User: How does this 88-residue minibinder sit on its target, the bacterial CRISPR-associated protein Csx3?

Target: MITFNATTADTYTLIHFEIEGGVCSPGDLENLQPPKVDSSKGVVLSGRGPVWLYGCLLHHYHPAAWAATRDDRHGRDGRPAAVVVMSHAKAVKSGQVILMDKDNLEKE

Starting design: SKEERLLKSLKKVKKEFKDPKMGKKFRSIKKKVLKKVDDKELKNEIRLVFMIFASEKGESGSSPLSDKDLDELFKDLEEEIKEWYASQ

Predicted structure:
């Protein structure tokens, strides 16, 4: 079972997912119900999971202003980072690194 | 034009924050700049300029900006505004 937590920041919604038992199968996509988001904002995806789940979620959130995936290897100053992978906005481009709000760390 | 008036307004905001008596707090600058913008879509683009700037500098919203950082921020804001209007 895949569950979601949505946390709103100024410029994005943080979507954190958890996989019960740490294992999921492709069949789990059939009943996937990711949270609705404000499409005028970006989406940051967070969670331990397979590449194909991230692909599905990125496709689902394609209408958002931009989308990024959390990658703590690019974090600094005690803030986790996310890499922008898709953008409809002029001010942010694929490949840019953003720093996430510290308050969102407790809600992963 | 709307673009020219907005750019002029931002120059005045920058000048206000150049005053040594003013705190150059990132959040205060962001609030003042956003109040000058009427267009919701442009407002959202400007919020992203602030987000990217903060990410590059590693600054929290409570830290005062240097004069150099203030100049860089307003250069980035003016460039984004010009590009946004050019695409309309």
């Amino acid at each position: 079972m895949i569950t979601f937590n949505a946390t709103t920041a100024d410029t994005y919604t943080l979507i954190h997912f958890e996989i019960e038992g740490g294992v999921c199968s492709p069949g789990d996509l059939e009943n996937l119900q990711p949270p609705k988001v404000d499409s005028s904002k970006g989406v940051v995806l967070s969670g331990r999971g397979p590449v194909w789940l991230y692909g599905c979620l990125l496709h689902h959130y394609h209408p958002a202003a931009w989308a990024a995936t959390r990658d703590d290897r690019h974090g600094r100053d005690g803030r986790p980072a996310a890499v922008v992978v898709m953008s409809h906005a002029k001010a942010v481009k694929s490949g840019q690194v953003i720093l996430m709000d510290k308050d969102n760390l407790e809600k992963e | 034009s709307k673009e020219e008036r907005l750019l002029k307004s931002l120059k005045k905001v920058k000048k206000e924050f150049k005053d040594p008596k003013m705190g150059k707090k990132f959040r205060s600058i962001k609030k003042k700049v956003l109040k000058k913008v009427d267009d919701k879509e442009l407002k959202n683009e400007i919020r992203l300029v602030f987000m990217i700037f903060a990410s590059e500098k590693g600054e929290s919203g409570s830290s005062p900006l240097s004069d150099k950082d203030l100049d860089e921020l307003f250069k980035d804001l003016e460039e984004e505004i010009k590009e946004w209007y050019a695409s309309q």

Expert: All structures and outcomes here are computed predictions, untested by experiment. The binder's third helix supplies most of the interface: Leu48 and Met51 cover target Thr11 and Trp66, while Glu45 and Ser55 hydrogen-bond to the target's backbone on either side. From the second helix, binder Lys30 forms a salt bridge with target Asp10.

User: What does p.Leu48Pro do to the binder?

Expert: Leu48 rests against target Thr11, Trp66 and Ala91. With proline, predicted affinity decreases. Pro48 meets only target Val92, and binder Glu45 loses its hydrogen bonds. Proline lacks a backbone amide hydrogen and probably distorts the helix.

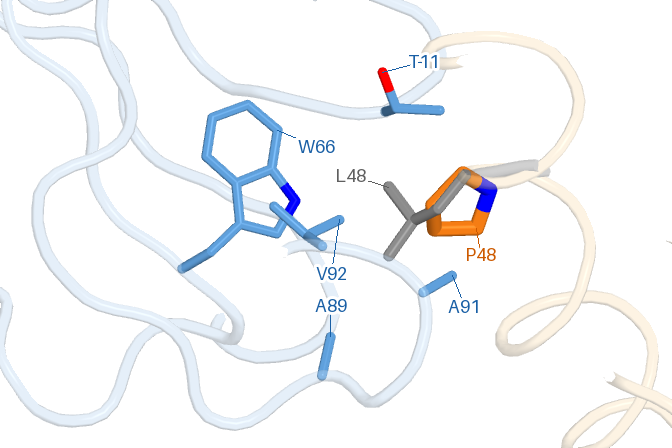
The swap p.Leu48Pro, old side chain gray and new orange, with target residues including Thr11, Trp66 and Val92 in blue. Throughout, dashed lines are the polar contacts of just the one model drawn; a bond that most other predictions lack is treated as absent in the text.

User: And p.Met51Tyr + p.Ile52Ala + p.Ala54Ser?

Expert: Met51 nestles among target Thr11, Trp66 and Ile98, while Ile52 and Ala54 only graze the target around Ile98 and Leu99. Predicted affinity is far lower, with no reliable placement of the binder. Tyrosine may be too bulky, but the swaps cannot be separated.

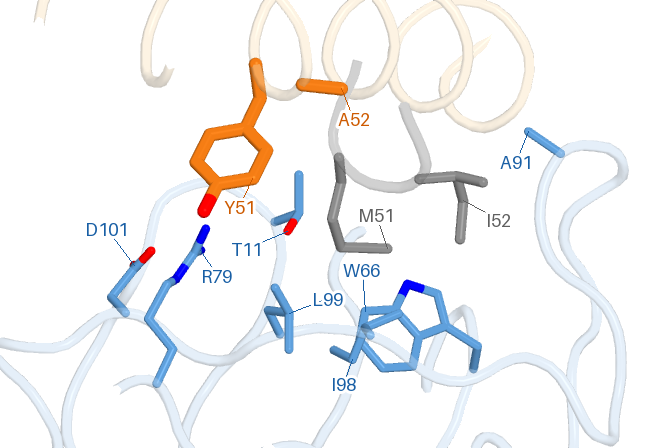
The swaps p.Met51Tyr + p.Ile52Ala, overlaid on the earlier pose near target Thr11, Trp66 and Ile98.

User: What about p.Trp84Tyr?

Expert: Trp84, on the fourth helix, brushes target Lys90. Predicted affinity decreases. Tyrosine makes no lasting contact, and binder Glu45 lets go of target Lys90 and Ala91, so the larger ring may support that region indirectly.

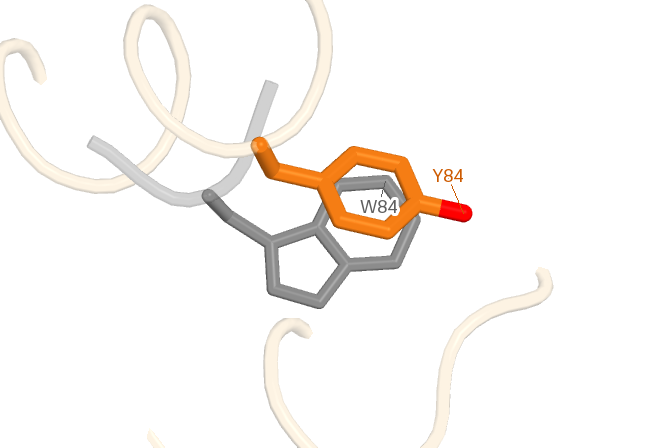
The swap p.Trp84Tyr, with the old binder overlaid on the new pose.

User: How does p.Lys30Glu fare?

Expert: Lys30 pairs with target Asp10. Reversing its charge leaves predicted affinity lower. The salt bridge disappears, as do some contacts with target Lys90 and Ala91. The two acidic side chains probably repel each other.

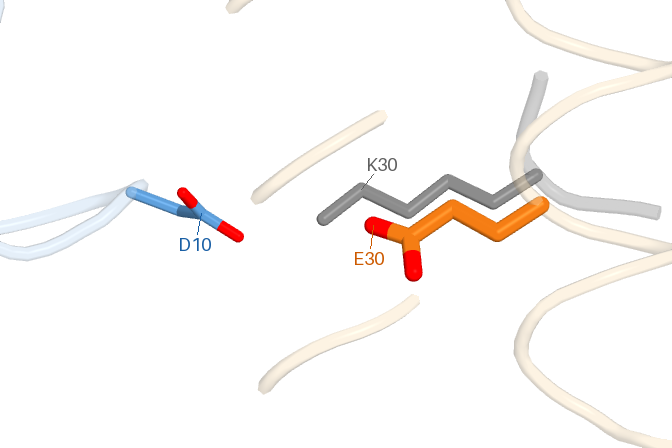
The swap p.Lys30Glu beside target Asp10.

User: What happens with p.Glu45Gln + p.Ser55Asn + p.Glu80Ala?

Expert: Glu45 bonds to the backbone of target Lys90 and Ala91, Ser55 to that of target Leu99, and Glu80 leans on target Ala91. Predicted affinity decreases sharply, and the binder's position becomes uncertain. Disturbing both backbone anchors could explain it, though no single swap can be blamed.

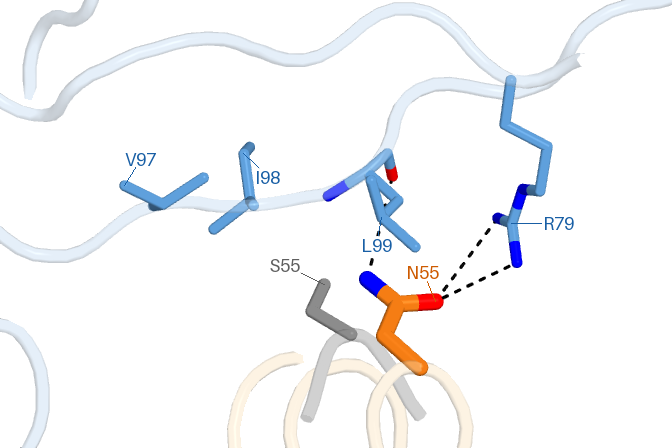
The swap p.Ser55Asn near target Ile98 and Leu99.

User: And p.Lys57Ile?

Expert: Lys57 hydrogen-bonds through its backbone to target Arg76. This design has lower predicted affinity. That bond survives, yet the distant binder Glu45 loses its contacts. The local contacts do not explain why.

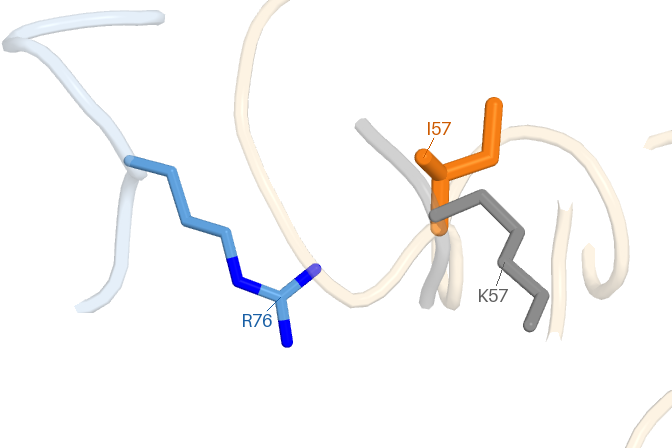
The swap p.Lys57Ile beside target Arg76.

User: What does p.Glu45Tyr do?

Expert: Glu45 holds the target loop at Lys90 and Ala91. Predicted affinity is much lower, and no dependable complex emerges. A bulky aromatic ring probably cannot reproduce glutamate's hydrogen bonds to that backbone.

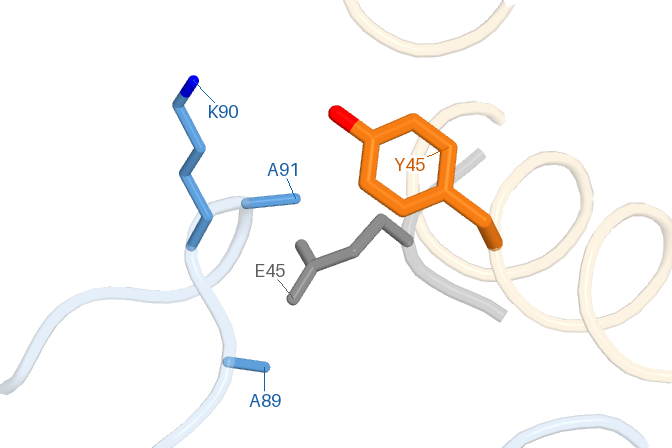
The swap p.Glu45Tyr with target Ala89, Lys90 and Ala91.

User: How about p.Met51Leu?

Expert: Met51 touches target Thr11, Trp66 and Ile98. Predicted affinity decreases. Leucine picks up target Lys102 and Asp103 but misses Trp66, and binder Leu48 slips off target Thr11. Methionine's longer, flexible chain seems to fit this patch better.

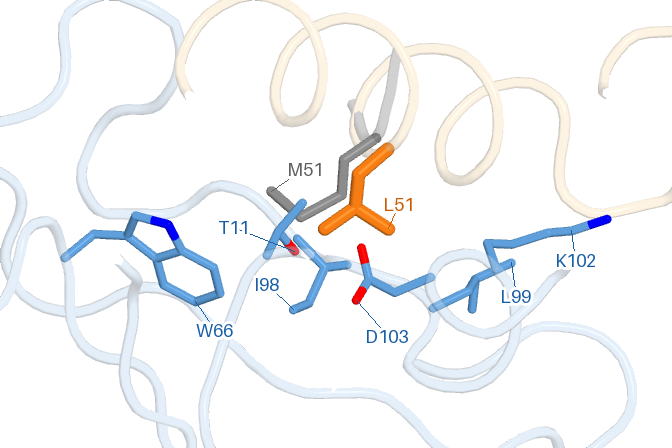
The swap p.Met51Leu among target Thr11, Trp66, Ile98, Lys102 and Asp103.

User: And p.Arg47Leu + p.Ser55Leu + p.Trp84Ala?

Expert: Arg47 skims target Asp10 and Thr11, Trp84 skims target Lys90, and Ser55 lies against target Ile98 and Leu99. There is a large decrease in predicted affinity, leaving the binding arrangement unresolved. Leucine lacks serine's hydrogen-bonding hydroxyl, one plausible cause among the three changes.

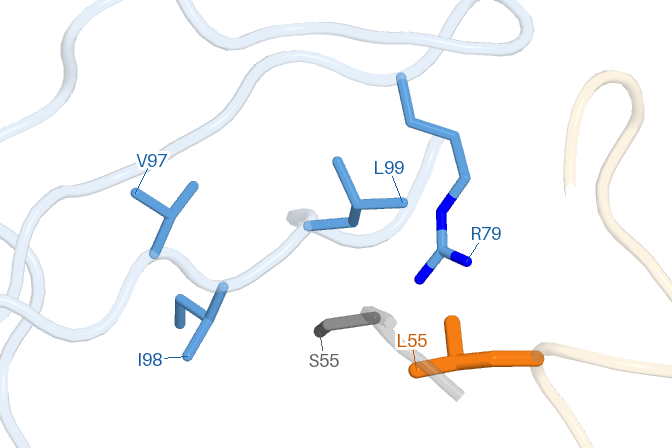
The swap p.Ser55Leu, overlaid on the earlier pose near target Ile98 and Leu99.

User: What comes of p.Asn44Ser + p.Glu56Leu + p.Ser87Val?

Expert: Asn44 and Ser87 lightly touch target Ser40 and Lys90, respectively, and Glu56's backbone bonds to target Arg76. Predicted affinity is far lower, with no trustworthy placement. These modest contacts offer no clear explanation.

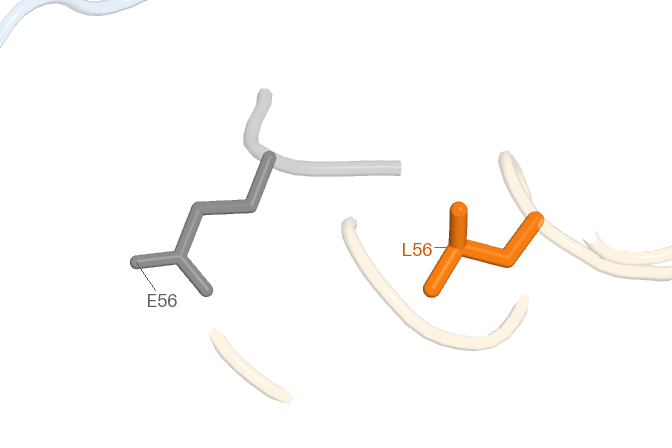
The swap p.Glu56Leu, overlaid on the earlier pose.

User: What about p.Gly58Glu?

Expert: Gly58, in the loop after the third helix, just reaches target Arg76, Asp77 and Leu99. Predicted affinity decreases steeply, and the binder finds no settled position. The turn may favor glycine's flexibility, or lack room for a side chain.

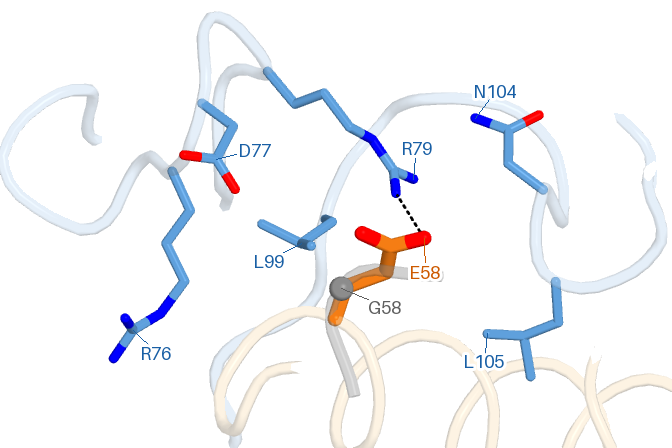
The swap p.Gly58Glu near target Arg76, Asp77, Arg79 and Leu99.

User: And p.Asn44Leu + p.Leu48Gly + p.Gly58Trp?

Expert: Leu48 covers target Thr11, Trp66 and Ala91, while Asn44 and Gly58 make only glancing contacts. Predicted affinity is lower. The binder shifts: Leu44 meets target Ala65, His88 and Ala89, Gly48 hardly reaches the surface, and Trp58 has no stable partner. Binder Phe26 and Arg27 engage target Asp10, but the bond from binder Glu56 to target Arg76 breaks. The gains apparently do not offset the lost central packing.

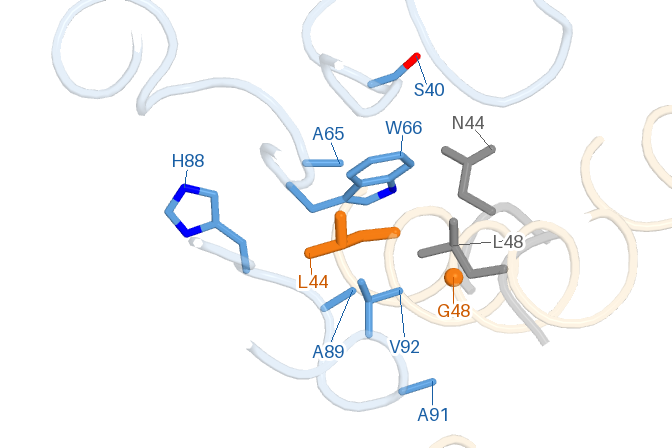
The swaps p.Asn44Leu + p.Leu48Gly near target Ala65, Trp66, His88 and Ala89.

User: How does p.Met51Phe fare?

Expert: Met51 fills the space between target Thr11, Trp66 and Ile98. With phenylalanine, predicted affinity is much lower and the complex is poorly defined. Together with the leucine and tyrosine designs, this suggests that hydrophobicity here must come with the proper shape.

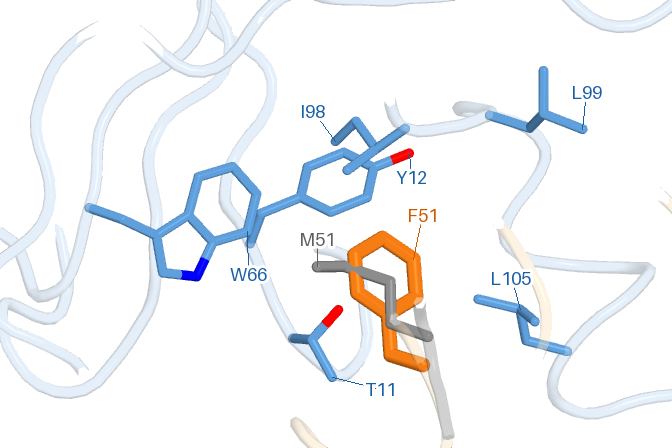
The swap p.Met51Phe among target Thr11, Trp66 and Ile98.

User: What does p.Glu59Leu do?

Expert: Glu59, in the binder's loop, grazes target Arg79. Predicted affinity increases, making this the best design so far and the base for further swaps. Leucine also just grazes that arginine, and binder Glu45 stops resting against target Lys90, so the contacts leave the gain unexplained.

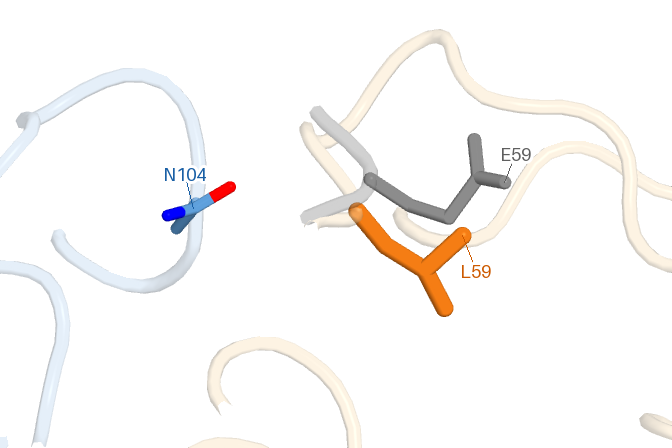
The swap p.Glu59Leu near target Asn104.

User: And p.Lys31Arg?

Expert: In the best design so far, Lys31 on the second helix touches target Glu108. Predicted affinity is essentially unchanged, and the swap is not kept. Arginine has no steady partner, while binder Glu45 again rests against target Lys90. The lysine's contact seems dispensable.

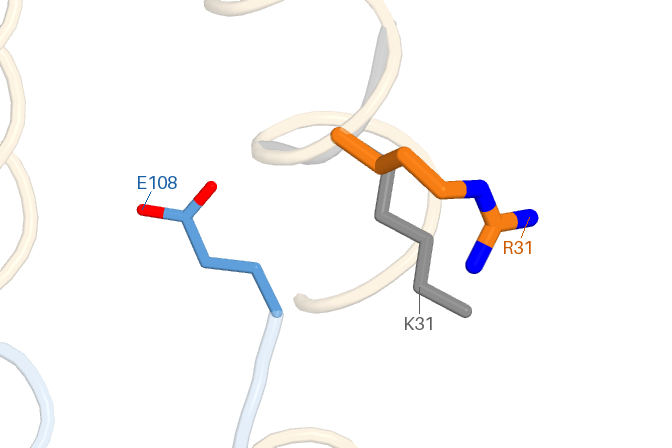
The swap p.Lys31Arg beside target Glu108.

User: What about p.Leu48Val?

Expert: Leu48 now sits against target Thr11, Trp66 and Val92. Predicted affinity decreases greatly. Valine reaches only target Ala91 and Val92, and binder Glu45 loses its bond to target Ala91, although binder Ser87 gains one to target Lys90. Valine's short, branched side chain probably cannot engage target Trp66.

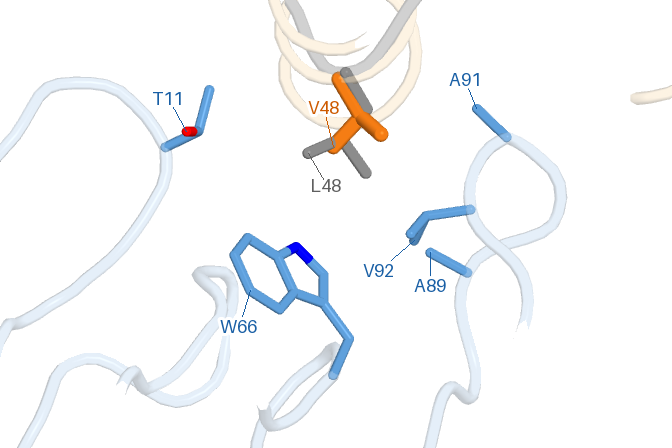
The swap p.Leu48Val with target Thr11, Trp66, Ala91 and Val92.

User: What happens with p.Leu34Lys + p.Glu45Ala + p.Glu80Asp?

Expert: Leu34 contacts target Glu108. Glu45 bonds to the backbone of target Lys90 and Ala91, which Glu80 now only brushes. Predicted affinity is far lower, without a credible bound arrangement. Alanine cannot make Glu45's bonds, a likely contributor, though the other swaps may matter too.

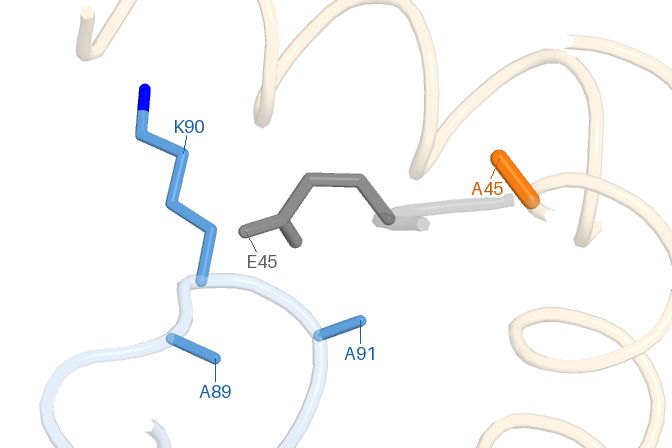
The swap p.Glu45Ala, overlaid on the earlier pose near target Lys90 and Ala91.

User: And p.Leu48Asn + p.Ile52Val + p.Ser60Thr?

Expert: Leu48 touches target Thr11, Trp66 and Val92, Ile52 meets target Val92 and Gln96, and Ser60 meets target Asp103. Predicted affinity is higher, so all three swaps join the best design so far. Asn48 hydrogen-bonds to target Trp66 and still touches Val92. Val52 keeps target Gln96, Thr60 keeps target Asp103, and binder Asn44 gains a hydrogen bond to target Ser40. Unlike valine, asparagine may trade packing against the tryptophan for a polar bond, but its contribution is not isolated.

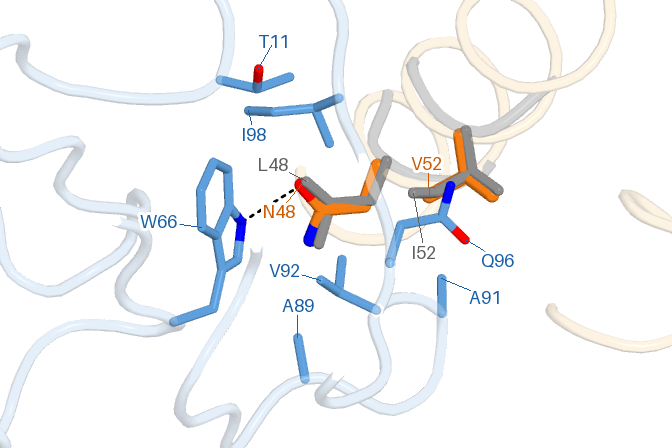
The swaps p.Leu48Asn + p.Ile52Val near target Trp66, Val92 and Gln96.

User: How about p.Glu80Leu?

Expert: Glu80, on the fourth helix, makes faint contact with target Lys90 and Ala91. Predicted affinity increases, and the swap is kept. Binder Leu80 and Glu45 both settle against target Lys90. Lysine has a long hydrocarbon stem, which leucine probably covers better than glutamate does.

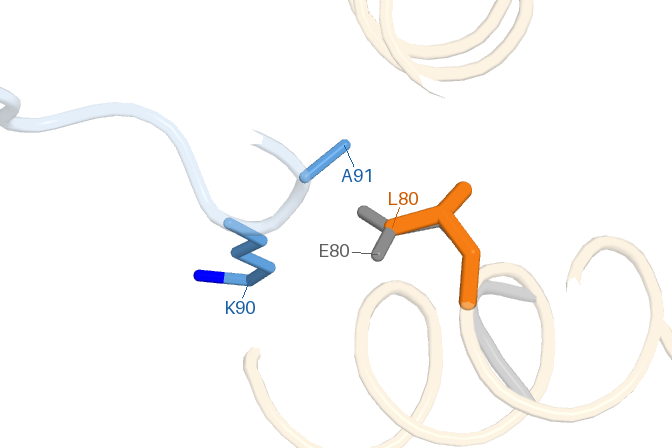
The swap p.Glu80Leu beside target Lys90 and Ala91.

User: Which design is best overall?

Expert: The one carrying p.Leu48Asn + p.Ile52Val + p.Glu59Leu + p.Ser60Thr + p.Glu80Leu. Its predicted affinity is far higher than the starting design's, and its interface is modelled with confidence.

Final design: SKEERLLKSLKKVKKEFKDPKMGKKFRSIKKKVLKKVDDKELKNEIRNVFMVFASEKGLTGSSPLSDKDLDELFKDLEELIKEWYASQ

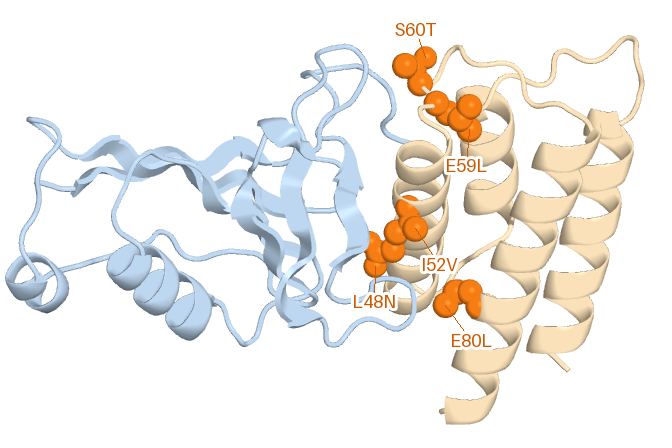
The whole final complex, target pale blue and binder pale orange, with side chains that differ from the start as orange spheres.

User: What does this target want from a binder?

Expert: The predictions favor a helix anchored to the target's backbone at two points: binder Glu45 at target Lys90 and Ala91, and the small, polar binder Ser55 at target Leu99. Between them, they favor flexible Met51 against target Thr11, Trp66 and Ile98, and a residue at binder position 48 that engages the tryptophan: leucine by packing, or asparagine, seen only alongside binder Val52 and Thr60, by hydrogen bonding.

Around that core, the favored design offers positive Lys30 and Arg47 to target Asp10, surrounds target Lys90 with Leu80 and Trp84, and presents the loop backbone of Gly58 and Leu59 to target Arg79.

In the binder, the predictions disfavor rings or leucine at 51, proline or valine at 48, tyrosine at 45 or 84, isoleucine at 57 and glutamate at 30 or 58. They also argue for caution at lightly touching positions, where a swap can loosen Glu45's hold from a distance.